# Designing a nanobody against a four helix bundle protein

The target is a four helix bundle protein from Veillonellaceae.

Target sequence: MDHKDLIVWQKAILLTQVIYSLTKQFPRDEVFGLTNQIRRAVISVPSNIAEGFNRGSDKEFIYFLKVAKGSAAEVETQLIISKKLNYINDDDVKPALDLYNEIVRMLGTLIIKIEKKLERKADL

Starting nanobody, numbered sequentially along the chain: QVQLQESGGGLVQAGGSLRLSCAASGSGSFFDLMTWYRQAPGKQREWVATMVLNISKLYASSVEGRFTLSRDNAKNTVYLQMNSLKPEDTAVYYCNLKDGRDRYWGQGTQVTVSS

A model of the two together, with the target as the first chain:
Amino acid sequence: MDHKDLIVWQKAILLTQVIYSLTKQFPRDEVFGLTNQIRRAVISVPSNIAEGFNRGSDKEFIYFLKVAKGSAAEVETQLIISKKLNYINDDDVKPALDLYNEIVRMLGTLIIKIEKKLERKADL
Amino acid sequence: QVQLQESGGGLVQAGGSLRLSCAASGSGSFFDLMTWYRQAPGKQREWVATMVLNISKLYASSVEGRFTLSRDNAKNTVYLQMNSLKPEDTAVYYCNLKDGRDRYWGQGTQVTVSS
Repeated sequence: MDHKDLIVWQKAILLTQVIYSLTKQFPRDEVFGLTNQIRRAVISVPSNIAEGFNRGSDKEFIYFLKVAKGSAAEVETQLIISKKLNYINDDDVKPALDLYNEIVRMLGTLIIKIEKKLERKADL
Repeated sequence: QVQLQESGGGLVQAGGSLRLSCAASGSGSFFDLMTWYRQAPGKQREWVATMVLNISKLYASSVEGRFTLSRDNAKNTVYLQMNSLKPEDTAVYYCNLKDGRDRYWGQGTQVTVSS
């Protein structure tokens, strides 16, 4: 049982690769601006999934999964900004947004599953 | 100067298979993204599948499980194996290569799936 076996973690790694590839076309004056910001946000998604998994408690796992979900929303926001600034177009963004949506659905499902597990334990 | 040449389109009956090829010439053996899009008459262009950093594979939900990306490194060619084809897969299929700031498009290849 390793965090690398989690499908959501694997998808988050893939999203990171997509974002790094897409942001290569951003203007050079964004290197310390939007490029840096979106790359940091996307790296945080799989990093927080891995950290939560390896902390060993269900409460901590939920906490880090929620942080990962927040970082994913930051990536989505920055993709929307990038499109509105004409750094990327609709064709470019679609694979990343579809993957983002899949990741958020998986994180939400996993969080709810663990929360229900904790509720059952508290009732006992 | 990078040029993309698509091939492998054609007419096939529903349930059949086709393999599309996207051959890149004038580029190195590495690219950031190689993506298949399709456009049916009267519809907006639709994302189908992307190969990321020559290795990782990402599919639209409408084709996942039926379509498979692969690569021949020696030929610098990406393939789209399309199985269990449906009439709604009928479209012109385009490959796109993105390498850094550079973007290249192929000419498109027609896929027609009859019922």

Every structure and binding effect here is computed, and none has been measured.

## CDR2 and CDR3 along the target's helices

We begin with Asn54Gln + Ser56Gly + Arg103Lys. In the binder's CDR2, Asn54 has no lasting contact and Ser56 hydrogen-bonds to target Gln17; in CDR3, Arg103 forms a salt bridge with target Asp92. This design comes out ahead in the prediction and becomes the parent sequence. Gln54 stays free, Gly56 only grazes target Leu14, and Lys103 keeps the bridge while adding a hydrogen bond to target Gln25. That bond may help, but we cannot separate the edits.

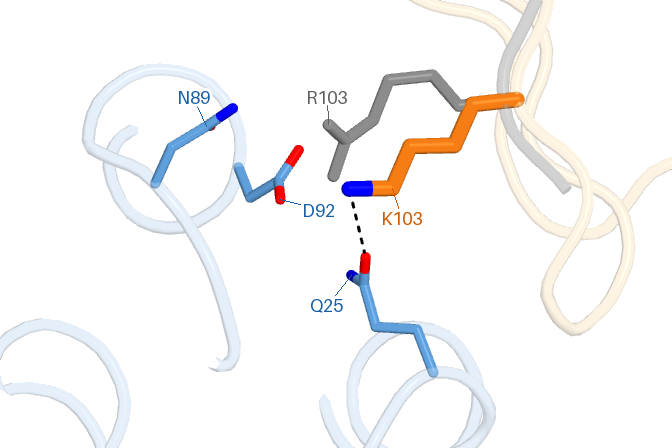
Arg103Lys near target Gln25, Asn89 and Asp92, with the old side chain gray, the new one orange and target residues blue. Dashes in these pictures mark polar contacts in a single prediction; the description keeps to bonds found in a majority of the models.

Next comes Val52Trp + Arg101Gly. Binder Val52 rests against target Leu14, Gln17 and Val18, while Arg101 hydrogen-bonds to the backbone of target Gln25 and Phe26, near Arg28. Computed binding drops sharply, with no reliable placement of the binder. Tryptophan may crowd the helix, or glycine may remove an anchor.

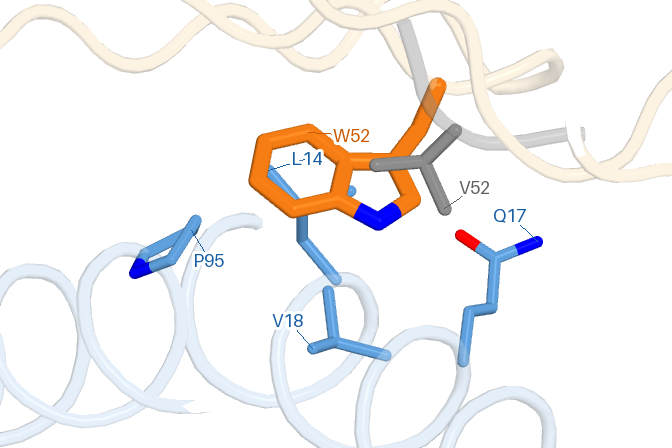
Val52Trp beside target Leu14, Gln17, Val18 and Pro95.

Now take Lys98Leu, which replaces a CDR3 lysine salt-bridged to target Asp92. The design is expected to be a stronger binder, so we carry it forward. Leu98 lies against target Gln25. Perhaps a nonpolar side chain is cheaper to bury here, especially with binder Lys103 already serving Asp92.

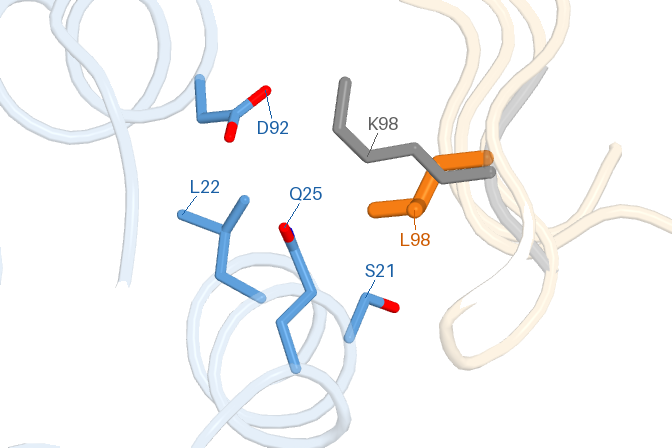
Lys98Leu among target Ser21, Leu22, Gln25 and Asp92.

Asp32Tyr + Leu53Glu + Arg101Thr spans all the CDRs. Binder Asp32 touches target Ser21 and pairs with Lys24, Leu53 meets target Gln17, and Arg101 holds target Gln25. The combination underperforms badly in silico and finds no dependable pose. Losing the salt bridge or the arginine's backbone bond could each contribute.

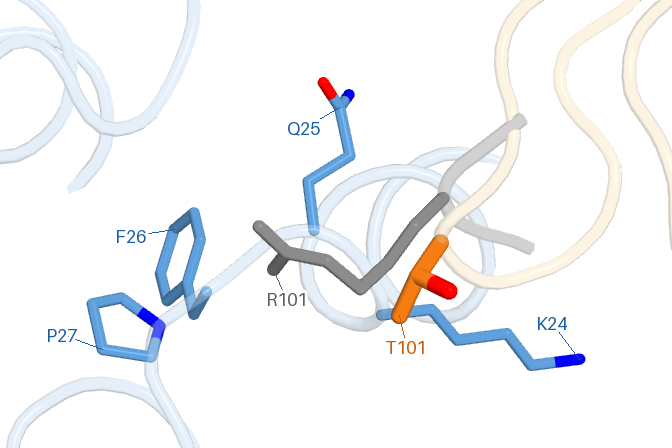
Arg101Thr near target Lys24, Gln25, Phe26 and Pro27.

Lys57Thr changes a CDR2 residue that only brushes target Leu14. Computed binding goes down. Thr57 remains just as peripheral, but its neighbors shift: binder Val52, Leu53 and Leu58 lose target Val18, Gln17 and Leu99, respectively, while Ile55 gains Gln17 and Leu58 gains Pro95. The cost seems indirect, arising from how the loop sits.

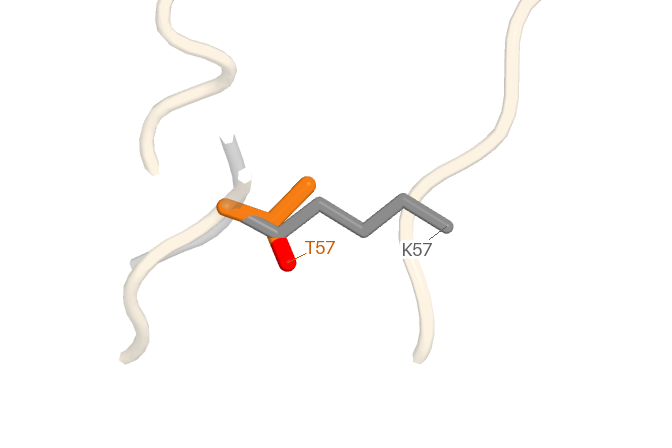
Lys57Thr, with no target residue close enough to draw.

Consider Leu33Arg + Leu53Ile + Leu58Ser. These binder leucines cover, in turn, target Ser21 and Leu22, Gln17, and Leu14 and Leu99. The design is expected to be a much weaker binder, and its position is uncertain. A charge and a small polar group probably make poor partners for the target's leucines.

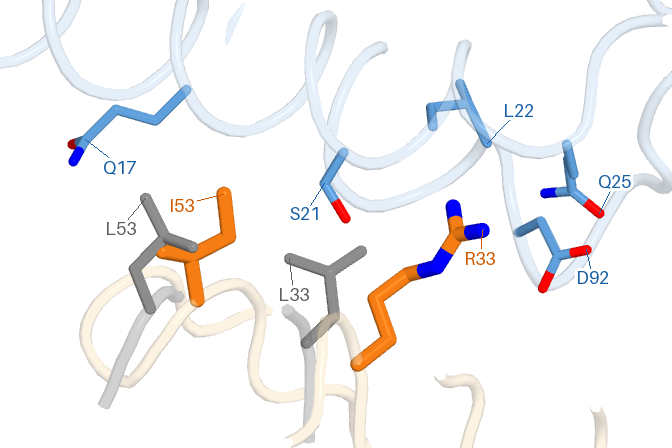
Leu33Arg and Leu53Ile, with target Gln17, Ser21, Leu22, Gln25 and Asp92.

## The region around target Lys24 and Gln25

In Asp32Gln + Leu98His + Gly100Glu, we replace the binder's partner for target Lys24, its leucine against Gln25, and a glycine skimming both. This is computed to be strongly unfavorable, and no convincing complex emerges. The lost charge pair and the added polarity in CDR3 are both plausible causes.

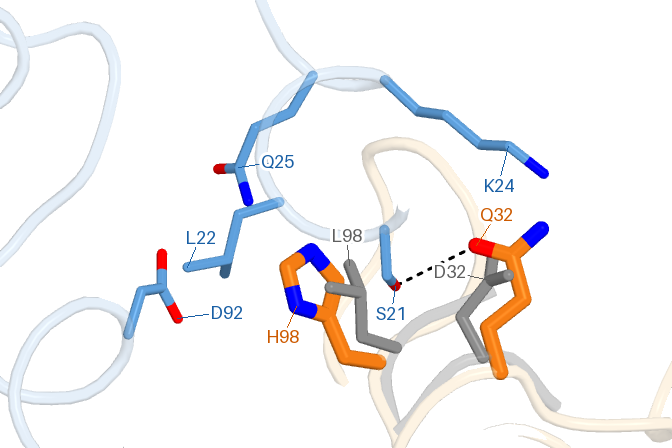
Asp32Gln and Leu98His, with target Ser21, Leu22, Lys24, Gln25 and Asp92.

What about Leu98Arg, again at the leucine touching target Gln25? It comes out behind in the prediction, although Arg98 hydrogen-bonds to Gln25 and forms a salt bridge with target Asp92. Leucine now leads both positive residues here, suggesting that these polar contacts do not repay the cost of stripping water from a charge.

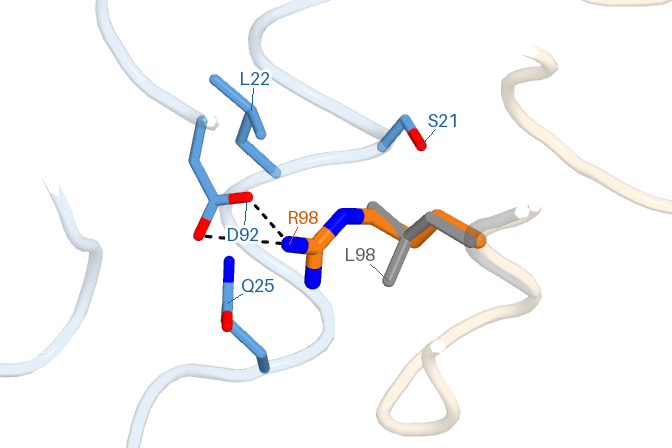
Leu98Arg among target Ser21, Leu22, Gln25 and Asp92.

Arg101Trp replaces the binder arginine that leans on target Gln25 and bonds to its backbone. Computed binding falls steeply. Trp101 still finds contacts, lying against target Gln25 and Phe26 and bonding to the backbone of Lys24. A rigid ring may simply fit this edge less well than a flexible arginine.

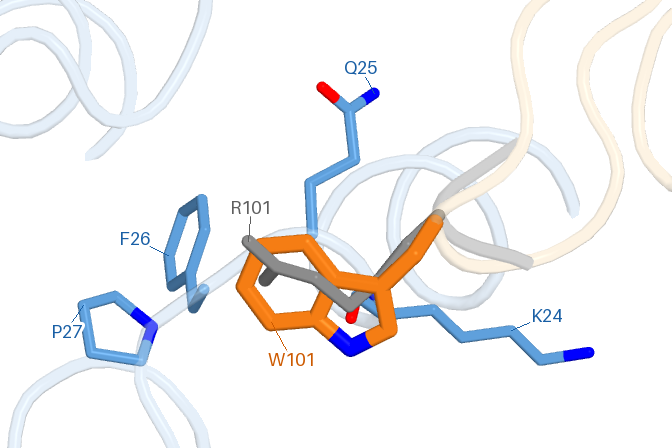
Arg101Trp beside target Lys24, Gln25, Phe26 and Pro27.

## The patch around target Leu14 and Leu99

Gly56Ala adds a methyl group where CDR2 grazes target Leu14. The design underperforms in silico. Ala56 makes the same faint contact, and binder Glu64 no longer sits near the like charge of target Glu102. Neither explains the loss; perhaps the loop needs glycine's backbone freedom.

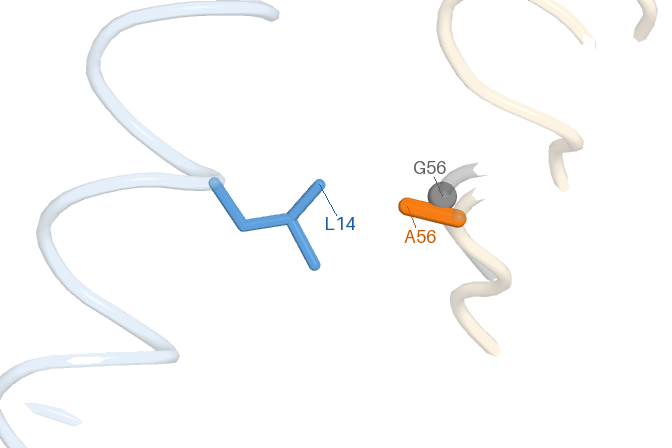
Gly56Ala near target Leu14.

With Val52Asp + Leu58His + Leu98Phe, we change binder residues touching target Leu14, Gln17 and Val18, then Leu14 and Leu99, and Gln25, respectively. The design comes out far behind in the prediction, without a trustworthy pose. Polar groups on the hydrophobic patch are a likely problem, though the phenylalanine may contribute.

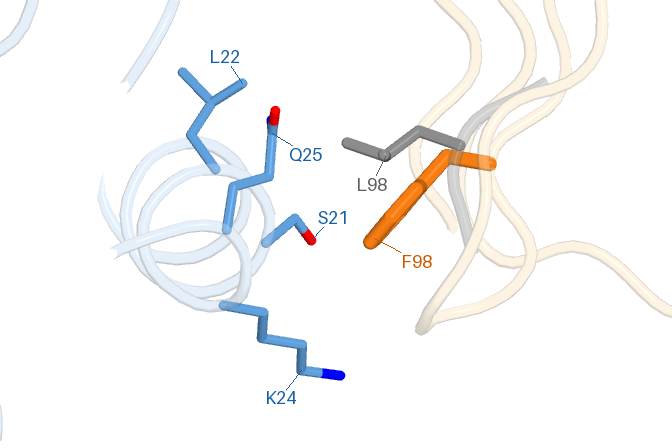
Leu98Phe laid onto the parent's pose, with target Ser21, Leu22, Lys24 and Gln25.

Leu58Tyr alters only the binder leucine spanning target Leu14 and Leu99. Computed binding goes down dramatically, and the binder cannot be placed with confidence. The site probably cannot accommodate a large ring with a polar tip.

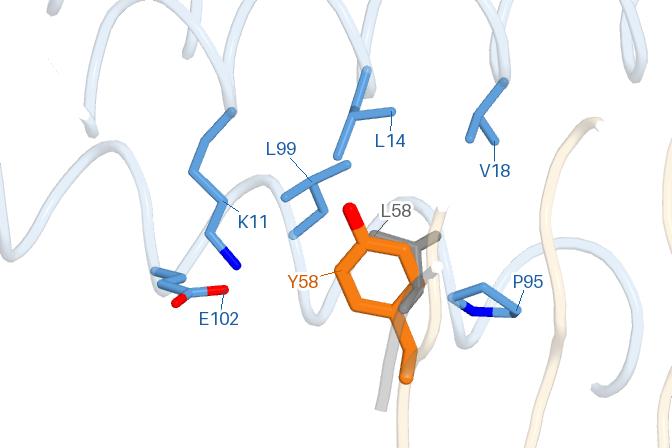
Leu58Tyr among target Lys11, Leu14, Val18, Pro95, Leu99 and Glu102.

Leu58Tyr + Leu98Gly + Arg101His combines that edit with changes to the CDR3 residues holding target Gln25. We expect a far weaker binder, and the pose is again unresolved. Tyrosine alone has a similar effect, so we learn little about the other edits.

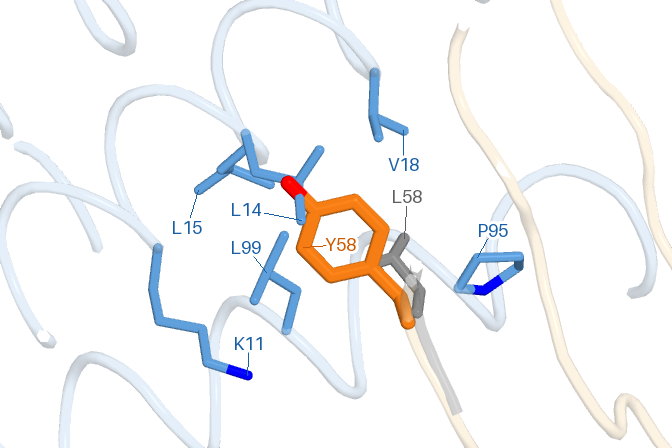
Leu58Tyr laid onto the parent's pose, with target Leu14, Leu15, Val18, Pro95 and Leu99.

Now we try Ile55Gly + Leu58Ile. Binder Ile55 has no persistent contact, and Leu58 touches target Leu14 and Leu99. This design outperforms the parent sequence in silico and replaces it. Gly55 stays clear, Ile58 keeps both leucines, and binder Thr50 gains target Pro95. Meanwhile, binder Val52 loses Gln17 and Val18, and Leu53 loses Gln17. The loop may settle more comfortably, through either edit or both.

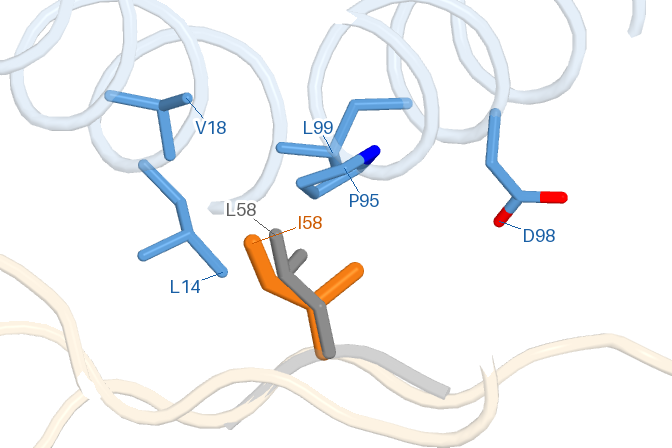
Leu58Ile among target Leu14, Val18, Pro95, Asp98 and Leu99.

Ile58Pro + Lys103Gly removes that isoleucine along with the binder's salt bridge to target Asp92. The pair is computed to be highly unfavorable. The binder adopts a different pose, with Pro58 against target Glu102 and Met106, and Gly103 just reaching Met1. Losing anchors on separate loops plausibly unseats it.

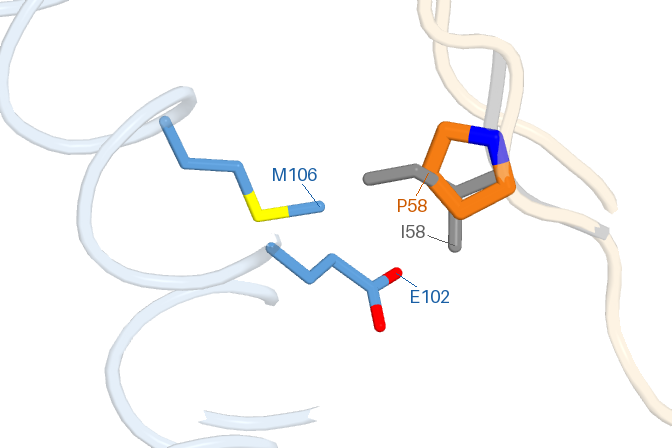
Ile58Pro, with the old binder laid onto the new pose, near target Glu102 and Met106.

## The rim of the interface

Tyr59Phe removes a hydroxyl from a CDR2 residue in light contact with target Asp98. Computed binding is essentially unchanged, and we keep the parent sequence. Phe59 makes the same glancing contact, so the hydroxyl appears to matter little.

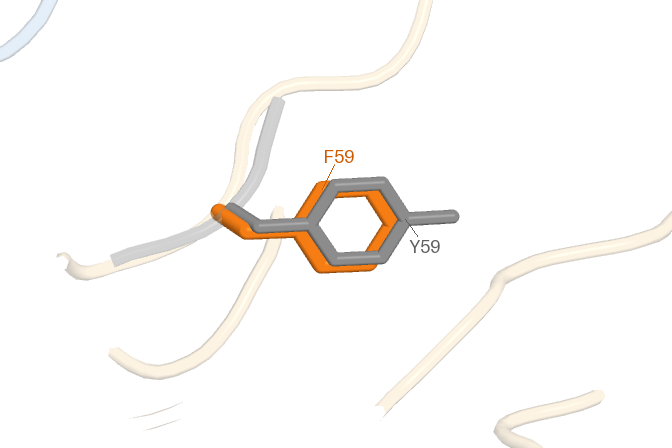
Tyr59Phe, with no target residue within drawing range.

Then comes Gly56Trp + Gly100Glu + Arg101Val. The binder glycines skim target Leu14 and the Lys24–Gln25 pair, respectively; Arg101 bonds to the backbone of target Gln25 and Phe26 and rests on Arg28. The design underperforms severely in silico, with no well-defined complex. Filling the glycine positions could distort the loops just as the arginine's hold disappears.

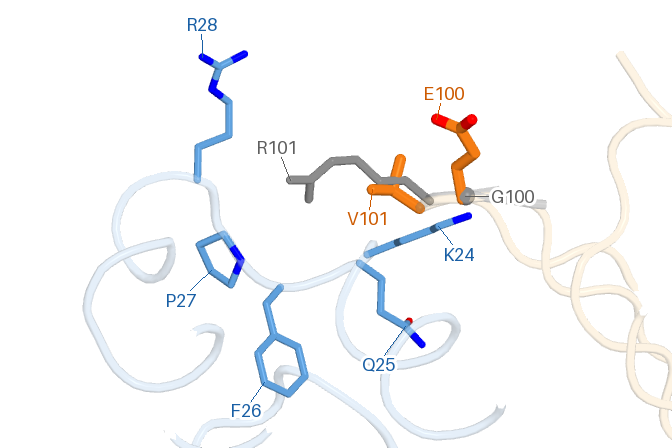
Arg101Val and Gly100Glu, with target Lys24, Gln25, Phe26, Pro27 and Arg28.

Arg101Ile gives up those backbone bonds, but also removes a positive charge beside target Arg28. It is expected to be a weaker binder. Ile101 hardly reaches target Lys24 and Gln25. Together with the tryptophan result, this suggests that arginine's reach and bonding outweigh the nearby repulsion.

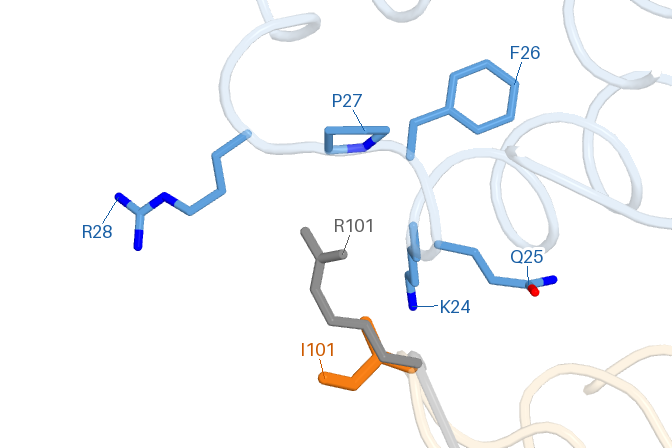
Arg101Ile near target Lys24, Gln25, Phe26, Pro27 and Arg28.

Leu53Arg changes a CDR2 leucine that, in the present parent sequence, has no stable target contact. Computed binding goes up, and we keep the edit. Arg53 only approaches the like-charged target Lys24, so the contacts do not explain the gain.

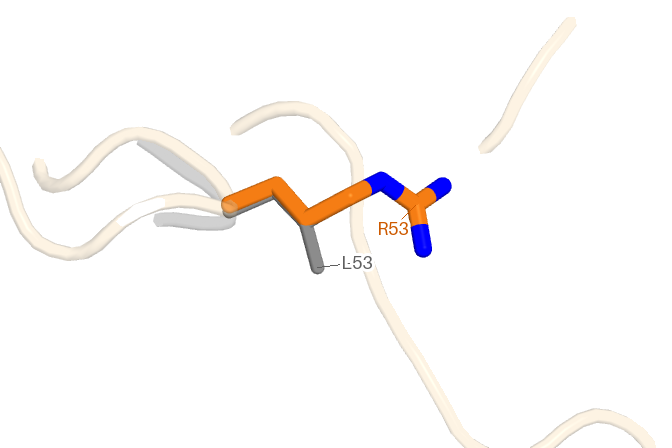
Leu53Arg, with no target residue near enough to show.

## What this target asks of a binder

That design is the best overall, carrying Leu53Arg + Asn54Gln + Ile55Gly + Ser56Gly + Leu58Ile + Lys98Leu + Arg103Lys. It comes out far ahead of the start in the prediction, with a confidently modelled interface.

Final sequence: QVQLQESGGGLVQAGGSLRLSCAASGSGSFFDLMTWYRQAPGKQREWVATMVRQGGKIYASSVEGRFTLSRDNAKNTVYLQMNSLKPEDTAVYYCNLLDGRDKYWGQGTQVTVSS

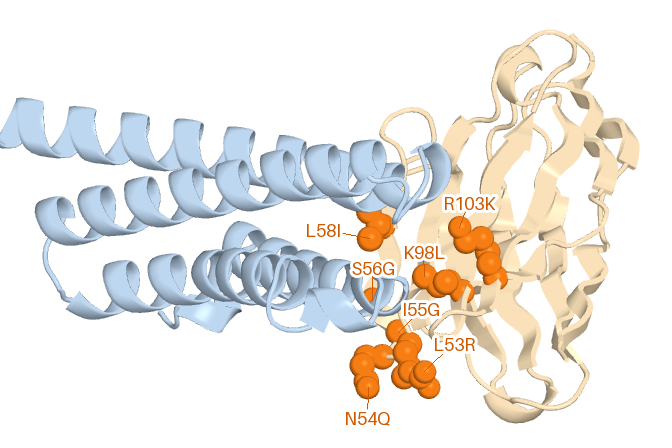
The final complex, with the target pale blue, the binder pale orange and side chains that differ from the start as orange spheres.

The predictions favor aliphatic side chains of moderate size across the helices: binder Leu33 on target Val18, Ser21 and Leu22, Val52 on Leu14, Ile58 on Leu14 and Leu99, and Leu98 on Leu22 and Gln25. Single edits give the clearest support at binder positions 58 and 98.

Around this core, they favor binder Arg101 bonding to the backbone of target Gln25 and Phe26, along with Gly56 and Lys57 in CDR2 and, for unclear reasons, Arg53. Binder Asp32 pairs with target Lys24, and Lys103 with Asp92, though neither is tested alone. The framework also takes part, through untested contacts from Tyr37 and Arg45 to target Asp91, and from Trp47 to target Lys94, Pro95 and Asp98.

On the binder, the predictions argue against tyrosine at 58, a positive charge at 98, and tryptophan or isoleucine at 101. More tentatively, since those edits come in groups, they discourage polar or bulky replacements elsewhere in the hydrophobic core.